# Swapping residues in a nanobody against a SpoVG family protein

The target is a septation protein of the SpoVG family from *Candidatus* Pseudoruminococcus, or possibly one domain of it.

Target sequence: MTITDIVIETEEVQNAKPQRRLAKARIVIDGSLKINDIQILKNNKRMFVEFPCPQGNSSNPYIIPLNRNIRAYIEREIIGKYLSERKWHNDMS

Starting nanobody, numbered sequentially along the chain: QVQLQESGGGLVQAGGSLRLSCAASGSSSSIYIGGWYRQAPGKEREFVAAINSKGKIYYADSVKGRFTISRDNAKNTVYLQMNSLKPEDTAVYYCAVSLSKKIIRIYWGQGTQVTVSS

Predicted structure:
């Protein structure tokens, strides 16, 4: 499985929730399937992703990776892209 | 949609000059950070130059004194003036831009070939 066209859009966090939303991501899988509105989040210990879900029901995403290794791979690629682009902006500011 | 229009590449003899341009369209925002990267065959993409919204400029050591980055905010364009070109400058040159301090999205150009013959 190949992930391409990872696009990161940061958002300013304006609430006091226990986890902070850092950005949204869009990805293309195998050049064939686009997934929008993947959330990049951080709690006190780690950064992670959430797949798009119905409003008010984050326990039932529209898209569910059925393989633990595939989920970890998607998460790693998205977070890696976010960190590299964040570093670029910080270094060049 | 944001589009980057790159131009100015080509074939040039060693010691010659080229000017690369990268114009951003399809957004009401001015370029926040603009820069250039290059990739030669069999090598990793490397940083060349960048200019931010405050006019601060960064160069790779290998191009300092030979290359000059500049911007024209009215045309929403970033330029790379390349002088005293060497065969080792041969690469595909990519424009990279950010349009926002808050949105860290980087737009990449399609690349333009620069070939420096001896």
């Amino acid at each position: 499985m190949t992930i391409t066209d990872i696009v990161i859009e940061t958002e300013e966090v304006q609430n006091a929730k226990p986890q902070r939303r850092l950005a949204k991501a869009r990805i293309v899988i195998d050049g064939s399937l686009k997934i929008n509105d993947i959330q990049i989040l951080k709690n006190n210990k780690r950064m992670f992703v959430e797949f798009p879900c119905p409003q008010g029901n984050s326990s039932n995403p529209y898209i569910i990776p059925l393989n633990r290794n595939i989920r970890a791979y998607i998460e790693r690629e998205i977070i890696g892209k976010y960190l590299s682009e964040r570093k670029w902006h910080n270094d060049m500011s | 949609q944001v589009q980057l229009q790159e131009s100015g590449g080509g074939l040039v003899q060693a010691g010659g000059s080229l000017r690369l341009s990268c114009a951003a369209s399809g957004s009401s925002s001015s370029i926040y950070i603009g820069g250039w990267y290059r990739q030669a065959p069999g090598k990793e993409r490397e940083f060349v130059a960048a200019i931010n919204s405050k006019g601060k400029i960064y160069y790779a050591d290998s191009v300092k004194g030979r290359f000059t980055i500049s911007r024209d905010n009215a045309k929403n364009t970033v330029y790379l003036q390349m002088n005293s070109l060497k065969p080792e400058d041969t690469a595909v040159y990519y424009c990279a831009v950010s349009l926002s301090k808050k949105i860290i999205r980087i737009y990449w150009g399609q690349g333009t070939q620069v070939t420096v013959s001896s």

Every structure and binding outcome described here comes from computational prediction, not from measurement.

## 1. Ser98Val

In the starting design, our first baseline, Ser98 of CDR3 rests against the target's Trp88 and His89 and hydrogen-bonds to the histidine. Swapping it for valine is expected to reduce affinity. No reliable bound arrangement emerges, perhaps because valine is bulkier and lacks the hydroxyl.

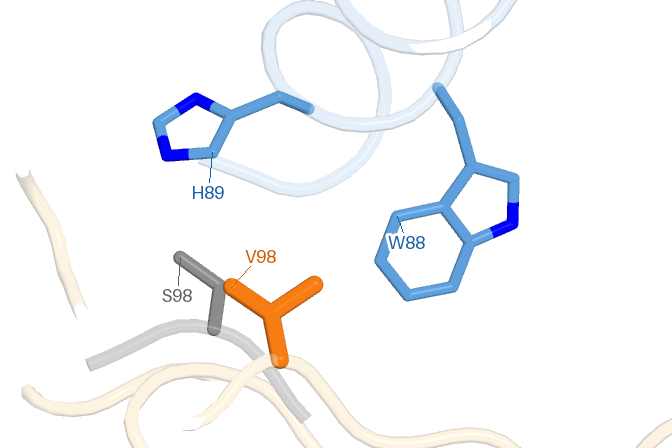
Ser98Val beside target Trp88 and His89, with the old side chain gray, the new one orange and target residues blue. Only one of the repeated predictions is pictured each time, with dashes for its possible hydrogen bonds; the discussion ignores those that don't recur across predictions.

## 2. Ser98Pro

The same serine, lying against target Trp88 and His89, now becomes proline. This candidate is a poorer predicted binder, and its placement is uncertain. Proline removes both the hydroxyl and the backbone NH, which may disturb the base of CDR3.

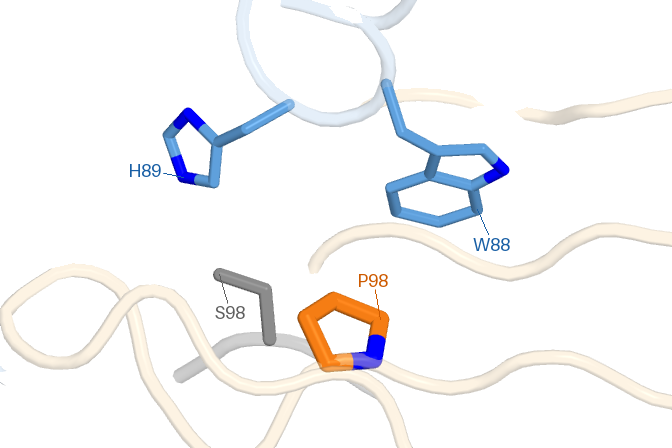
Ser98Pro with target Trp88 and His89.

## 3. Ala50Glu, Lys102Phe and Ile103Leu

Ala50 in CDR2 touches the target's Met92. In CDR3, Lys102 makes a backbone hydrogen bond to target Thr10 and a salt bridge with Glu12, while Ile103 leans on Glu9. Together, the swaps are predicted to destabilize the complex. No dependable model results. A charge beside methionine or the loss of the salt bridge could be responsible.

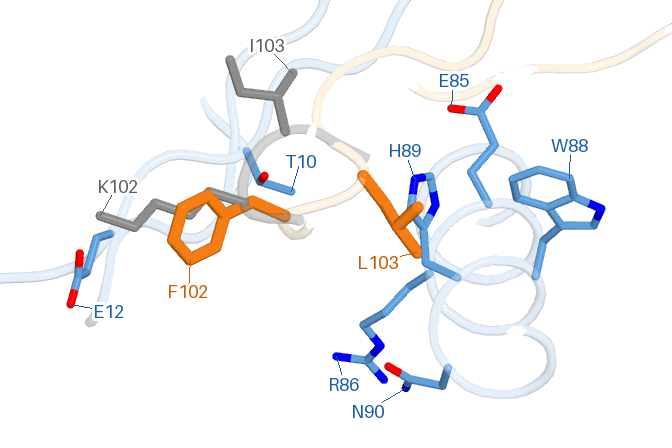
Ile103Leu and Lys102Phe, overlaid on the baseline's pose, near target Thr10, Glu12 and His89.

## 4. Ile103Asp

Here Ile103, which contacts the target's Glu9, changes alone. Predicted binding is about the same, so the baseline stays. The aspartate lies against target Thr10 instead. The nanobody's Ser100 gains a backbone hydrogen bond to target His89, while its Ser98 stops packing against that histidine. Position 103 apparently need not be hydrophobic.

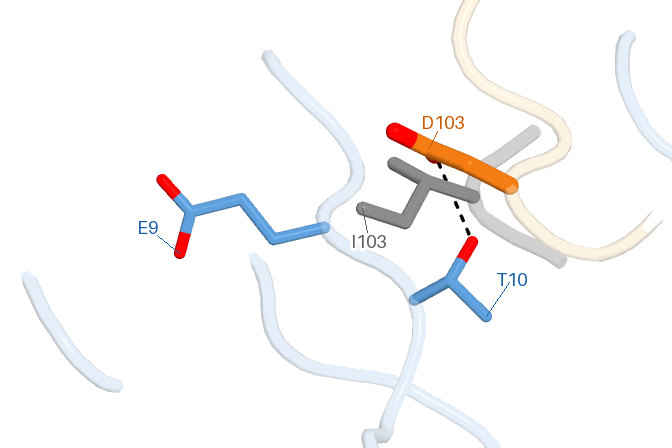
Ile103Asp with target Glu9 and Thr10.

## 5. Ile33Arg, Ala50Val and Ile103His

Ile33 in CDR1 covers Trp88, His89 and Met92 on the target's helix. Ala50 also meets Met92, and Ile103 meets Glu9. The candidate is expected to be a weaker binder and cannot be placed with confidence. Larger side chains at 33 and 50 may crowd the methionine, though neither is tested alone.

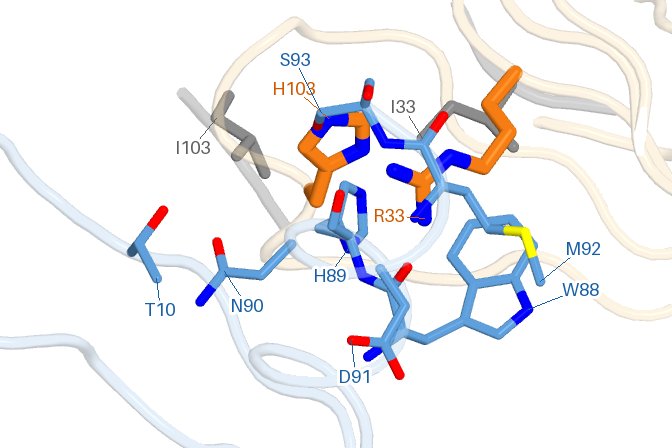
Ile33Arg and Ile103His, overlaid on the baseline's pose, near target Thr10, Trp88, His89 and Met92.

## 6. Gly35Ala

Gly35, at the end of CDR1, has no consistent contact with the target. Adding a methyl group here is expected to enhance affinity greatly, and this candidate becomes the baseline. The alanine only grazes the target's Trp88, too little to explain so large an effect. It may fill a small gap or steady the nanobody's strand, since alanine is less flexible than glycine.

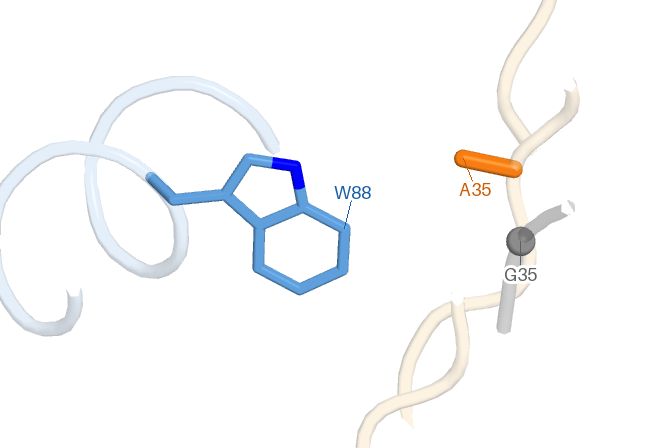
Gly35Ala with target Trp88.

## 7. Tyr58Val

In the new baseline, Tyr58 of CDR2 lies against the target's Met92 and hydrogen-bonds to the backbone of Ser93. With valine, predicted binding is weaker. The shorter side chain makes no lasting contact, and the nanobody's Asn52 loses its hydrogen bond to the Met92 backbone. In this design, that likely leaves too little holding the end of the target chain.

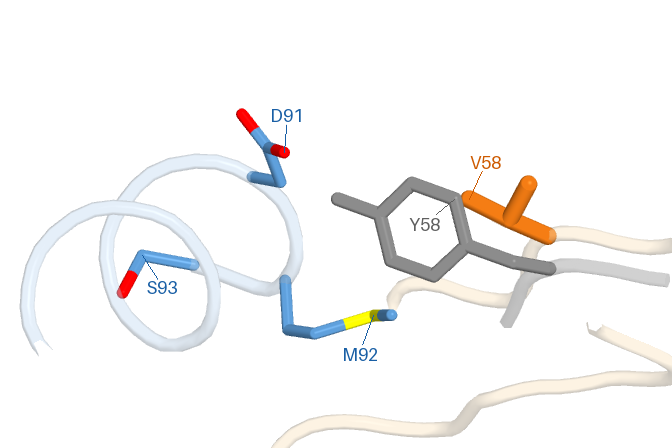
Tyr58Val with target Asp91, Met92 and Ser93.

## 8. Ile104Leu

Ile104 in CDR3 sits between a target strand (Ile8, Thr10) and the helix (Tyr82, Glu85, Arg86, His89), and its backbone hydrogen-bonds to that of Ile8. The swap is predicted to stabilize the complex and is carried forward. Leucine keeps the same partners, so the contacts offer no explanation. It branches one carbon farther from the backbone and may simply fit the pocket better.

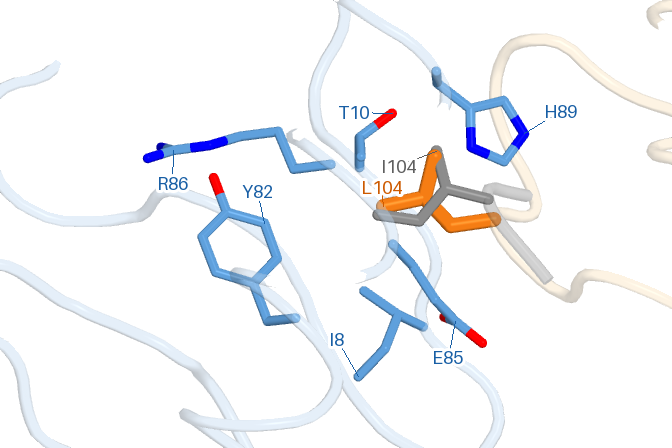
Ile104Leu among target Ile8, Thr10, Tyr82, Glu85, Arg86 and His89.

## 9. Ser100Arg

Ser100 in CDR3 only brushes the target's His89. Arginine makes this candidate a poorer predicted binder. It touches His89 just as lightly, while the nanobody's Lys102 loses its packing and salt bridge with target Glu9. A bulky positive neighbor may push that lysine out of place.

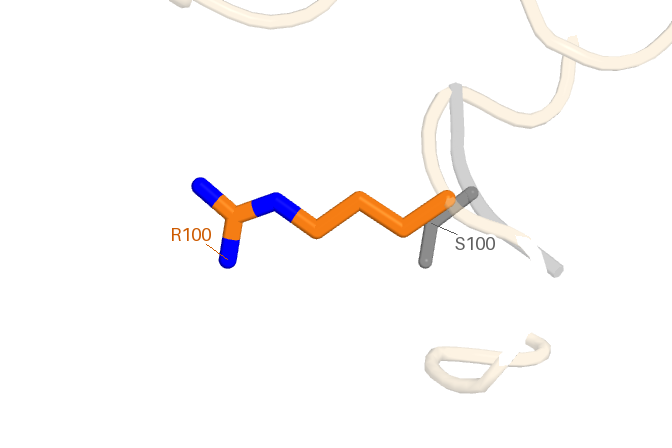
Ser100Arg, with no target residue close enough to be drawn.

## 10. Asn52Arg, Ser100Thr and Arg105Lys

Asn52 in CDR2 hydrogen-bonds to the backbone of the target's Met92, Ser100 skims His89, and Arg105 in CDR3 forms a salt bridge with Asp5. The combination is expected to reduce affinity sharply.

Arg52 bonds to the target's Ser93 backbone instead, and Thr100 still only skims His89. Lys105 loses the bridge and lightly touches target Ile6, Val7, Ile8 and Glu85. The nanobody's Tyr32 and Ile103 also let go of His89 and Glu9, respectively. The missing bridge is one plausible cause, and it shows that keeping a charge need not keep an interaction.

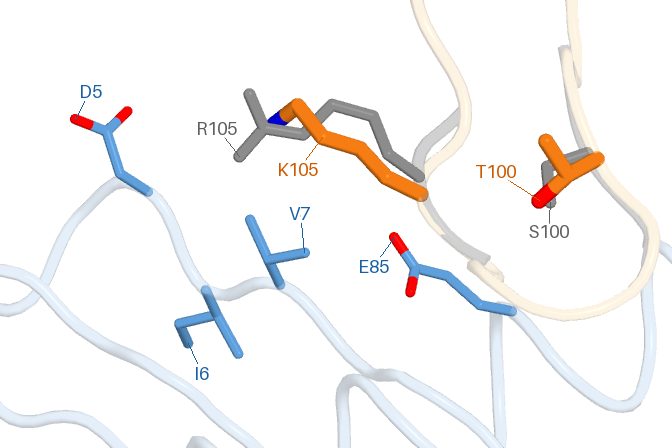
Arg105Lys and Ser100Thr, with target Asp5, Ile6, Val7 and Glu85.

## 11. Lys102Asn, Leu104Ser and Arg105Asn

Lys102 pairs with the target's Glu9 and bonds to Thr10 through its backbone. Leu104 fills the pocket between strand and helix, and Arg105 pairs with Asp5. Predicted binding is far weaker, with no trustworthy bound structure. Removing both charges and shrinking the hydrophobic anchor probably strips away much of CDR3's grip.

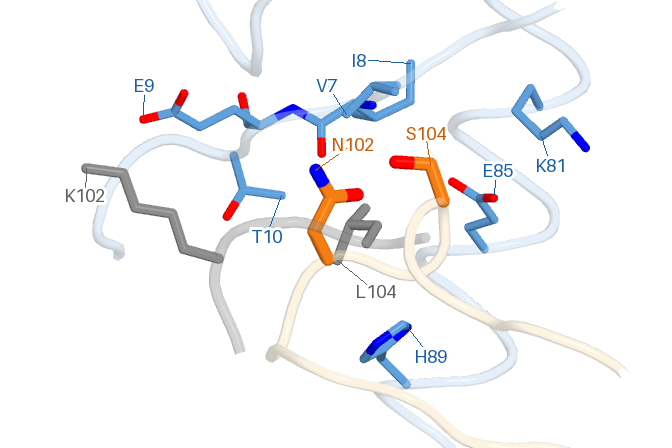
Leu104Ser and Lys102Asn, overlaid on the baseline's pose, near target Ile8, Glu9, Thr10 and His89.

## 12. Ile33Pro, Ile103Pro and Leu104His

Ile33 contacts the target's Trp88, His89 and Met92, Ile103 contacts Glu9, and Leu104 occupies the pocket beside Ile8. This candidate is expected to be a much weaker binder, and its position on the target is unresolved. The prolines could distort both loops, and polar histidine may suit the pocket badly.

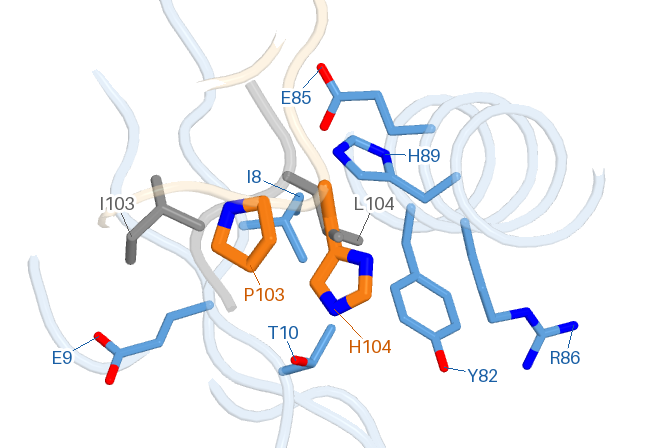
Leu104His and Ile103Pro, overlaid on the baseline's pose, near target Ile8, Glu9, Tyr82 and His89.

## 13. Ile33Asn, Ser53Asp and Tyr58Arg

Ile33 lies across the target's Trp88, His89 and Met92. Ser53 in CDR2 has no regular partner, and Tyr58 engages Met92 and the Ser93 backbone. The swaps are expected to enhance affinity, and all three enter the baseline.

Asn33 keeps target Trp88 and Met92, Asp53 stays free, and Arg58 hydrogen-bonds to the backbone of Asp91. The nanobody's Asn52 now packs against Met92, and its Lys56 touches Ser93 and bonds to that residue's backbone. In exchange, nanobody Phe47 leaves Met92, Tyr32 leaves His89, and Ser98 loses its hydrogen bond to His89. CDR2 seems to hold the target's tail more favorably, but no single swap can take the credit.

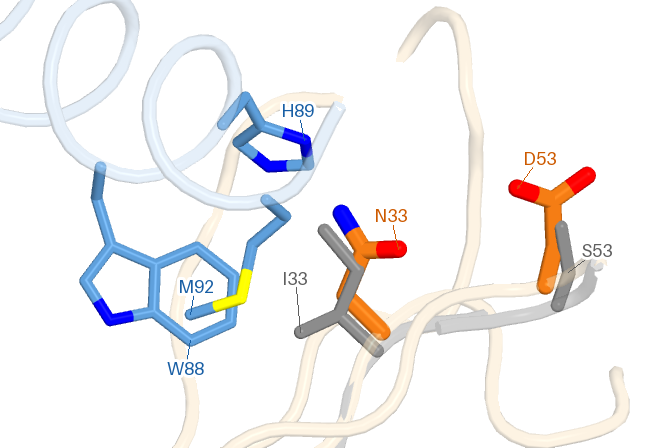
Ile33Asn and Ser53Asp, with target Trp88, His89 and Met92.

## 14. Gly34Leu, Ser98His and Ile106Leu

Gly34 in CDR1 just reaches the target's Met92. Ser98 sits against Trp88, and Ile106 in CDR3 against Glu85 and Trp88. These swaps are predicted to destabilize the complex severely, leaving no convincing binding mode. Enlarging two small residues close to the helix may cause crowding.

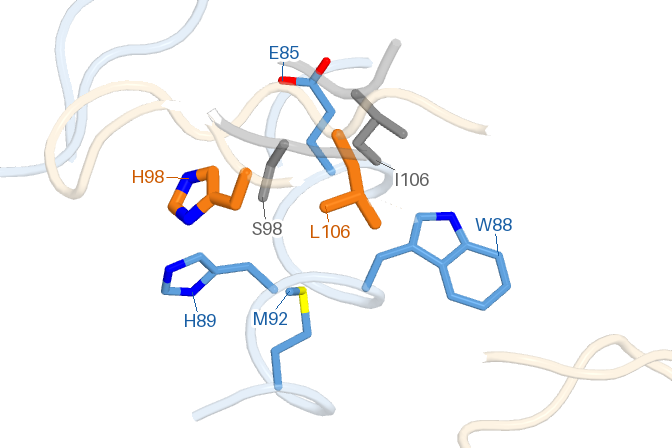
Ile106Leu and Ser98His, with target Glu85, Trp88, His89 and Met92.

## 15. Arg58Lys, Leu104Tyr and Ile106Phe

Arg58 bonds to the backbone of the target's Asp91. Leu104 fills its pocket, now with a backbone hydrogen bond to His89 as well, and Ile106 contacts Glu85 and Trp88. The result is a far poorer predicted binder whose placement remains in doubt. Two aromatic rings may be more than the space along the helix can take.

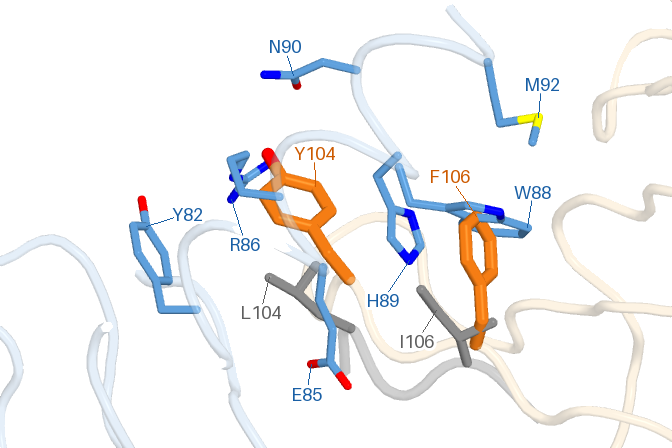
Leu104Tyr and Ile106Phe, overlaid on the baseline's pose, near target Tyr82, Glu85, Trp88 and His89.

## 16. Arg58Ser

This swap shortens only Arg58, the partner of the target's Asp91 backbone. Expected affinity is essentially unchanged, and the baseline keeps arginine. Serine makes no persistent contact, so the hydrogen bond appears dispensable. Valine did worse here in an earlier baseline, perhaps because the nanobody's Lys56 was not yet holding target Ser93.

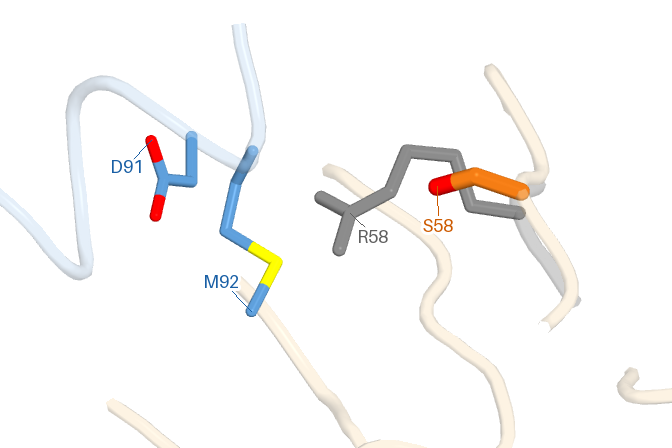
Arg58Ser with target Asp91 and Met92.

## 17. Leu104Ile

Leu104 touches the target's Ile8, Thr10, Tyr82, Glu85, Arg86 and His89. Returning it to isoleucine is expected to reduce affinity. The residue keeps its backbone hydrogen bonds but no longer reaches Tyr82, and the nanobody's Arg105 loses a hydrogen bond to the backbone of target Ile6. Leucine is thus favored in two different baselines, probably for its shape.

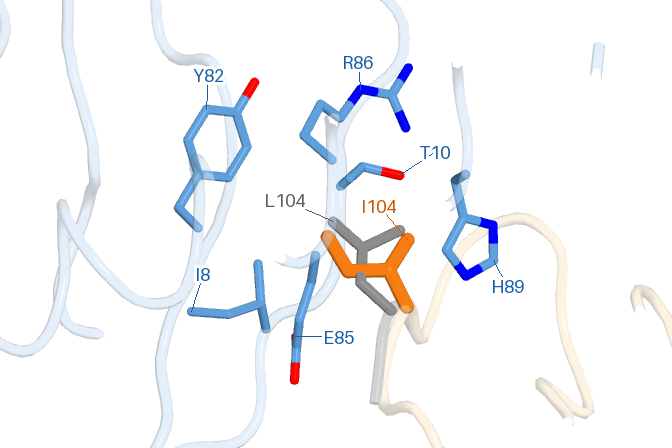
Leu104Ile among target Ile8, Thr10, Tyr82, Glu85, Arg86 and His89.

## What this target wants

The best design is candidate 13, carrying Ile33Asn, Gly35Ala, Ser53Asp, Tyr58Arg and Ile104Leu. Its interface is modelled with confidence, and its predicted binding is far stronger than that of the starting nanobody.

Final sequence: QVQLQESGGGLVQAGGSLRLSCAASGSSSSIYNGAWYRQAPGKEREFVAAINDKGKIRYADSVKGRFTISRDNAKNTVYLQMNSLKPEDTAVYYCAVSLSKKILRIYWGQGTQVTVSS

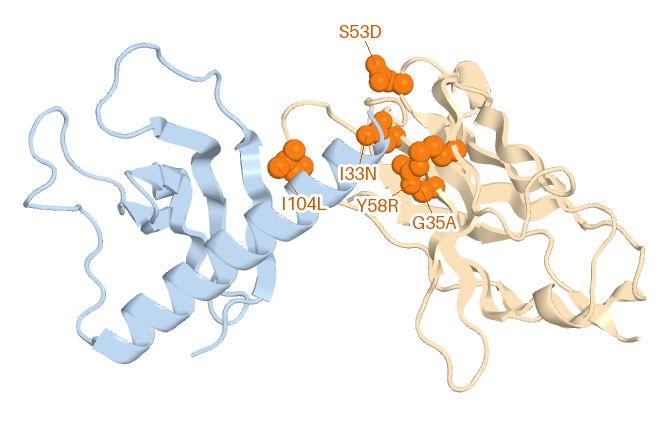
The final complex, with the target pale blue, the nanobody pale orange and side chains that differ from the start as orange spheres.

The predictions favor a CDR3 that pairs its backbone with the target's strand at Ile8 and Thr10 and sets leucine at 104 between strand and helix. On either side, the nanobody's Lys102 and Arg105 meet the target's acidic Glu9 and Asp5, while position 103 tolerates either isoleucine or aspartate.

Around the target's Trp88, the models favor compact residues, namely alanine at 35 and serine at 98, with Ile106 packing alongside and framework Tyr37 supplying a hydrogen bond. Target Met92 is cradled by the nanobody's Asn33, Ala50 and Asn52, and Lys56 holds target Ser93. In that setting, position 58 accepts arginine or serine.

The predictions argue against valine or proline at 98, arginine at 100 and isoleucine at 104. More tentatively, since these swaps come only in combinations, they also disfavor polar or aromatic residues at 104, replacing Lys102 or Arg105, and adding bulk against the target's helix.